Substitutions in a nanobody against a phage head-tail joining protein

The target was a phage head-tail joining protein: MLTINAPIFDIDGSEIIDDPDQSGLSQFGRRNSRVATLDGGASVNDFGYSDADRTLDIEWRPASRGQADNVARMVKAYSRLIVSCREGCFLGAPDQFTPGENTVHLRIFVERRLDQ

The starting nanobody, numbered sequentially along its chain, was: QVQLQESGGGLVAAGGSLRLSCAASGNTGSIIMTGWYRQAPGKERELVASILVDGEPNYADSVKGRFTISRDNAKNTVYLAMASLKPEDTAVYYCAALTSDLDPERYRGYGGYDYWGQGTQVTVSS

Every structure and binding outcome here was computed, and none was measured.

The first mutant changed S to P at position 100, Y to H at 110 and Y to F at 113, all in CDR3. S100 had made a backbone hydrogen bond to target S84 and touched C89, while Y110 and Y113 had met target I11 and F9, respectively. After these substitutions, the binder was predicted to hold on about as tightly as the starting design, which remained the reference. P100 lost the hydrogen bond, H110 moved to target F9, and F113 only grazed it. A new contact between binder I32 and target I82 may have offset the losses.

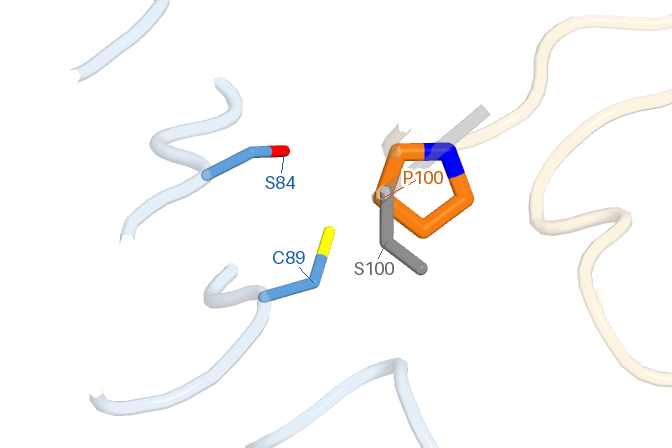
S to P at position 100 beside target S84 and C89, with the old side chain gray, the new one orange and target residues blue. These views use one predicted model apiece and draw its polar contacts as dashes; the discussion ignores those that don't recur across predictions.

Next came L to G at position 102, whose leucine had rested on target M1, S84 and C85. The prediction was strongly affinity-reducing. No reliable bound arrangement emerged, plausibly because glycine had no side chain to cover that patch.

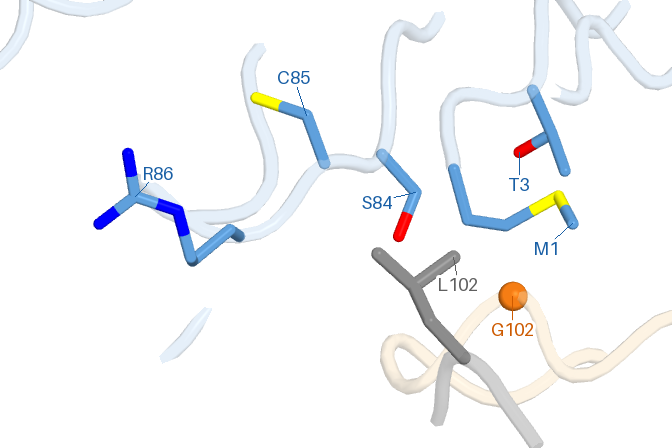
L to G at position 102, near target M1, S84 and C85.

Another mutant combined G to S at position 35 (CDR1), N to L at 58 (CDR2) and R to S at 108 (CDR3). G35 had grazed target F9, while N58 and R108 had touched target I8 and I16, respectively. Predicted binding worsened sharply. The binder could not be placed with confidence, so no contacts identified the cause.

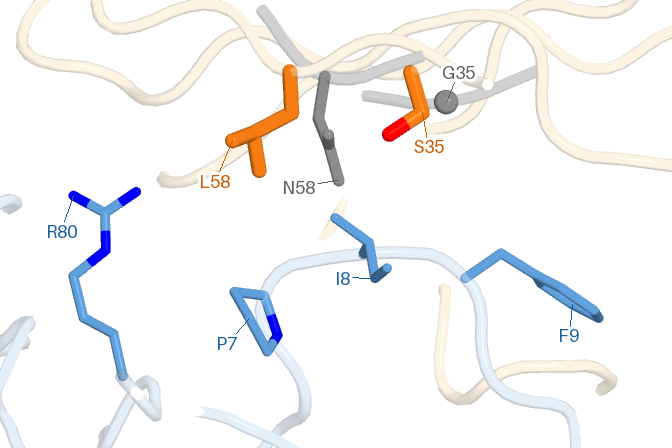
N to L at position 58 and G to S at 35, near target I8 and F9.

G to N at position 35, beside target F9, was paired with L to Y at 52 in CDR2, where leucine had brushed target P7, I82, L91 and R112. This binder was expected to hold on far more loosely than the reference. Its placement was uncertain. Both mutants that enlarged G35 had fared badly, suggesting little room there, although neither isolated that substitution.

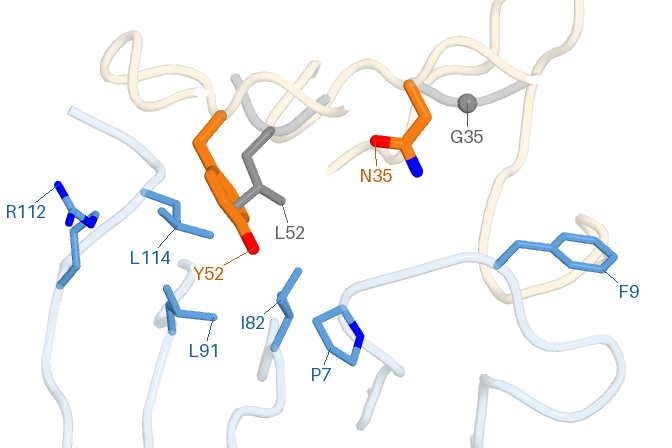
L to Y at position 52 and G to N at 35, with target F9, I82 and L91.

Then came M to L at position 33 in CDR1 and Y to H at 107 in CDR3. M33 had lain against target P7 and I8, while Y107 had no lasting partner. The pair was computed to be affinity-enhancing, and this mutant became the reference. L33 only skimmed target P7, but H107 reached target I16. Binder Y37 and G111 gained hydrogen bonds to the backbone of target F9 and D10, respectively, and binder L98 met target I82. These gains apparently outweighed contacts lost at binder L47, N58 and S100, though neither substitution could be credited alone.

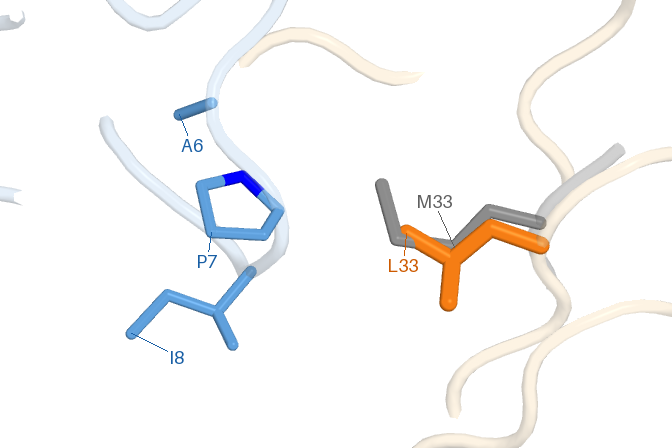
M to L at position 33, beside target A6, P7 and I8.

The next mutant carried S to P at position 100 and Y to P at 110. The serine had touched target C89, and the tyrosine target F9 and I11. Modelled binding worsened. P100 kept its contact, but P110 hardly reached target F9, and binder L98 left target I82. Binder G111 and G112 lost their backbone hydrogen bonds with target D10, suggesting that proline's rigid ring had altered the loop's path.

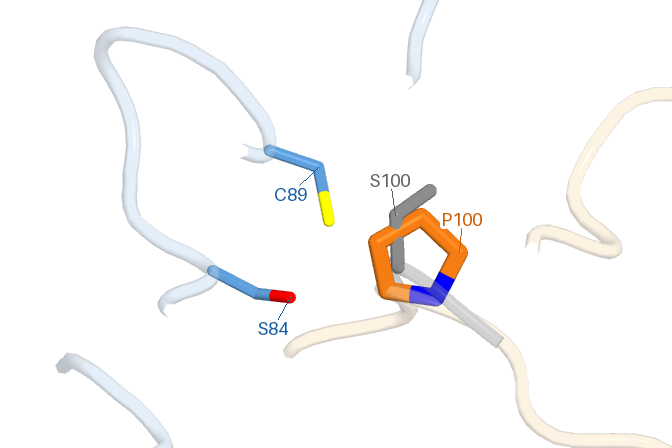
S to P at position 100, near target S84 and C89.

L to I at position 102 was tried alone, where leucine still covered target M1, S84 and C85. The predicted grip was much looser than the reference's. Isoleucine touched the same residues, and binder S100 regained its hydrogen bond, but binder G111 and G112 lost theirs to target D10. Branching nearer the backbone may have shifted the loop, though the contacts did not fully explain so large a drop.

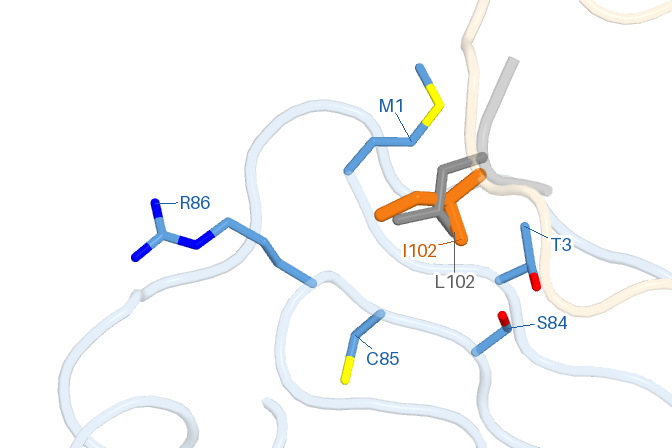
L to I at position 102, with target M1, S84 and C85.

L to Y at position 52 returned by itself, replacing a leucine that now leaned on target L114. It was predicted to enhance affinity and was carried into the reference. Y52 spanned target I82, L91 and L114, so the larger ring probably filled this hydrophobic patch better. Binder E56 and L102 added contacts with target R112 and R86, respectively, and binder G112 made a backbone hydrogen bond to target N5. This cast suspicion on N35 in the earlier pairing, although the background had also changed.

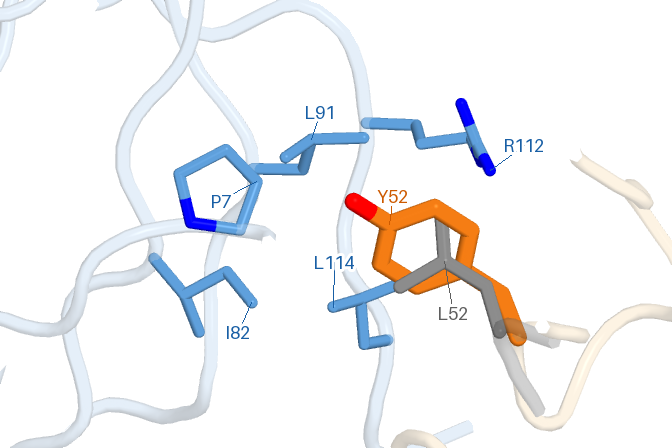
L to Y at position 52, among target I82, L91 and L114.

Y to N at position 52 then replaced the ring lying across target I82, L91 and L114. Computed binding worsened greatly. No dependable complex was found, and a short, polar amide presumably suited those nonpolar side chains poorly.

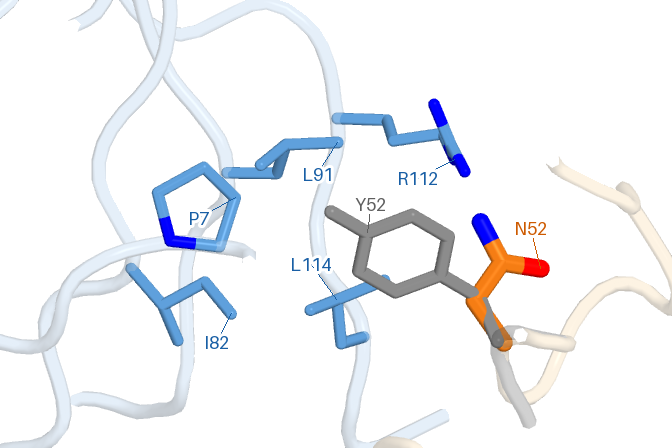
Y to N at position 52, overlaid on the earlier design's pose near target I82, L91 and L114.

A CDR3 mutant combined L to M at position 98, L to I at 102 and Y to F at 113. L98 had touched target N5 and I82, L102 target S84, C85 and R86, and Y113 target F9. The binder was predicted to hold on more tightly than the reference, and replaced it. M98 kept the same partners, I102 covered target M1, T3, S84 and C85, and F113 spread over target P7, I8 and F9. Binder L33 and P104 met target P7 and I16, respectively. Broader packing seemingly outweighed the loss of hydrogen bonds at binder G111 and G112 and of binder Y110's contact with target I11. Because I102 alone had fared badly, its effect probably depended on the surrounding sequence.

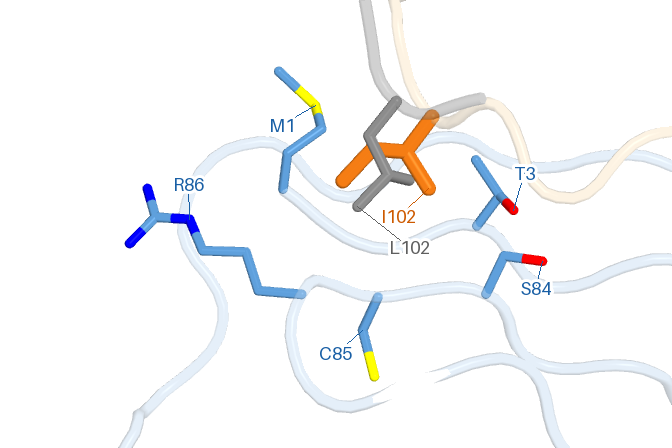
L to I at position 102, beside target M1, T3, S84 and C85.

M to L at position 98 came with S to P at 100 and D to Q at 114. M98 had contacted target N5 and I82, S100 had touched target C89, and binder D114 had no steady partner. Predicted binding worsened. P100 moved to target I82 and S84, and Q114 touched target F9 and hydrogen-bonded to the D10 backbone. However, L98 barely reached the target, I102 left target M1 and T3, and binder D54 lost packing against target R112. Those losses may have mattered more.

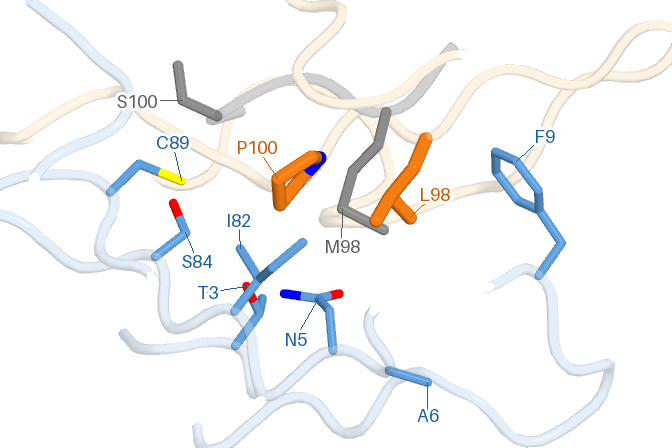
S to P at position 100 and M to L at 98, near target N5, I82 and S84.

N to M at position 58 replaced a residue that only grazed target I8. The prediction was affinity-neutral, and the reference stayed. Methionine settled against target I8, but binder P104 left target I16, perhaps an even trade.

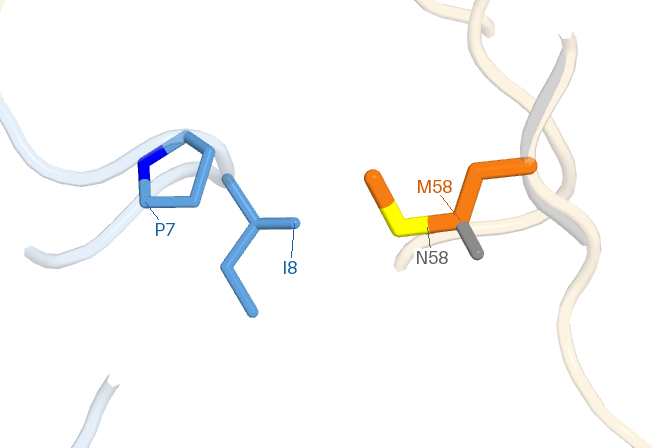
N to M at position 58, beside target P7 and I8.

Y to M at position 110 replaced a ring in faint contact with target F9 and D10. The binder was expected to hold on about as tightly as the reference, which was retained. M110 lay against target F9, a gain possibly cancelled as binder I102 and P104 left target T3 and I16, respectively.

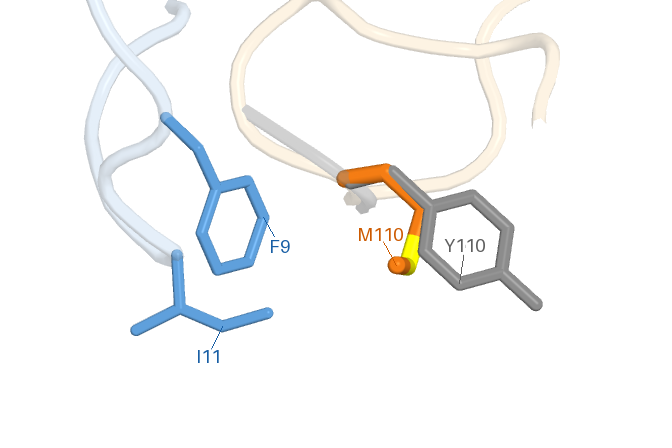
Y to M at position 110, near target F9 and I11.

G to D at position 112 was combined with F to L at 113. The glycine had brushed target N5 and S14, and the phenylalanine had covered target P7, I8 and F9. The pair was computed to reduce affinity severely. The binder's position was unresolved, and either a crowded charge or the missing aromatic ring could have been responsible.

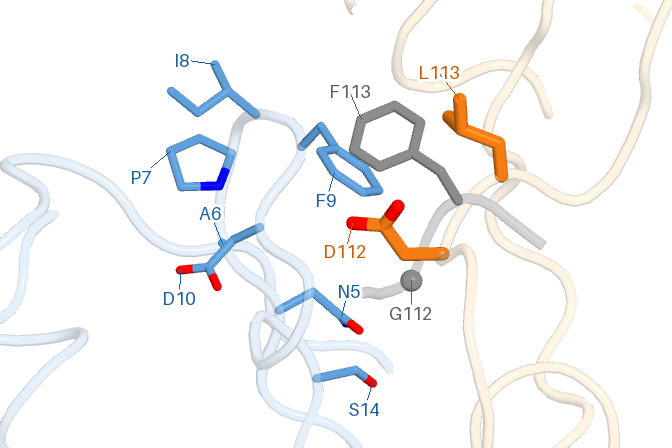
F to L at position 113 and G to D at 112, with target N5, P7, I8 and F9.

Y to Q at position 52 and S to N at 100 followed. Y52 had rested on target L91 and L114, and S100 on target C89. Modelled binding worsened steeply, leaving no trustworthy complex. As with asparagine, a polar amide at 52 probably mismatched the hydrophobic patch, although N100 may have contributed.

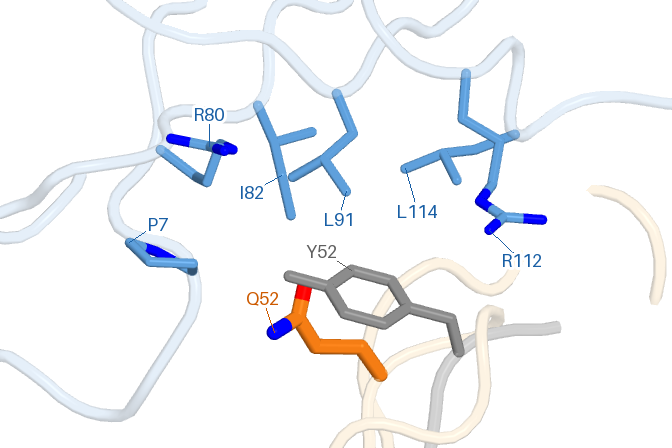
Y to Q at position 52, near target I82, L91 and L114.

Y to W at position 110 was paired with G to A at 111. Both old residues had skimmed target F9 and D10, and the glycine also target I11, G13 and S14. The binder was predicted to hold on far more loosely than the reference. W110 met target F9 and A111 met target I11, so the contacts did not explain the decline. The loop may have needed glycine's flexibility.

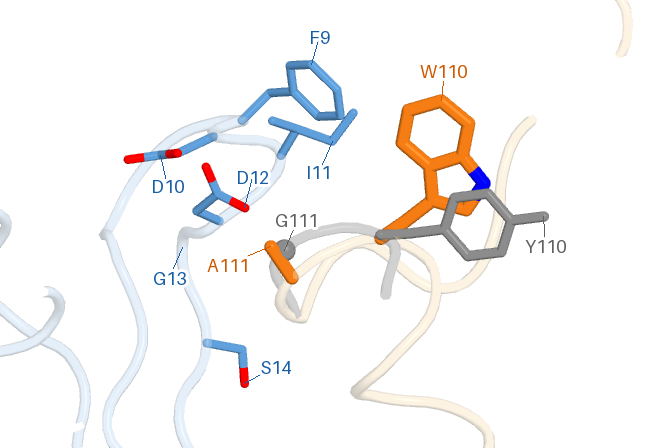
G to A at position 111 and Y to W at 110, beside target F9, D10 and I11.

The best design carried L33, Y52, M98, I102, H107 and F113, and was predicted to bind far better than the start: QVQLQESGGGLVAAGGSLRLSCAASGNTGSIILTGWYRQAPGKERELVASIYVDGEPNYADSVKGRFTISRDNAKNTVYLAMASLKPEDTAVYYCAAMTSDIDPERHRGYGGFDYWGQGTQVTVSS

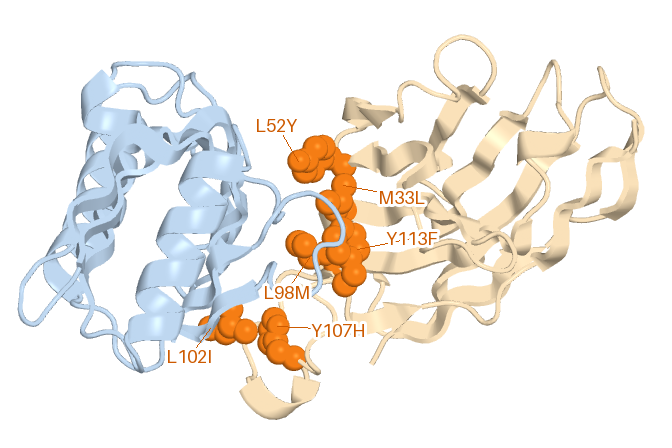
The final complex, with the target pale blue, the binder pale orange and side chains that differ from the start as orange spheres.

Overall, the predictions favored broad nonpolar coverage of this target. Aromatic binder residues F113, Y37 and W116 gathered around target F9, with Y37 also hydrogen-bonding to its backbone. Tyrosine at 52 suited target L91 and L114, while acidic D54 and E56 formed salt bridges with target R112, and E56 with target R80 too. In CDR3, hydrophobic M98 and I102 covered target N5 and I82 and the patch around M1 and S84, and H107 reached target T3 and I16.

The predictions disfavored polar amides at binder position 52, glycine at 102, and isoleucine there as a lone substitution. Less certainly, since these came in combinations, they disfavored replacing binder G35, G111 or G112, placing proline at 110, or losing the ring at 113. Extra contact from methionine at 58 or 110 brought no predicted gain.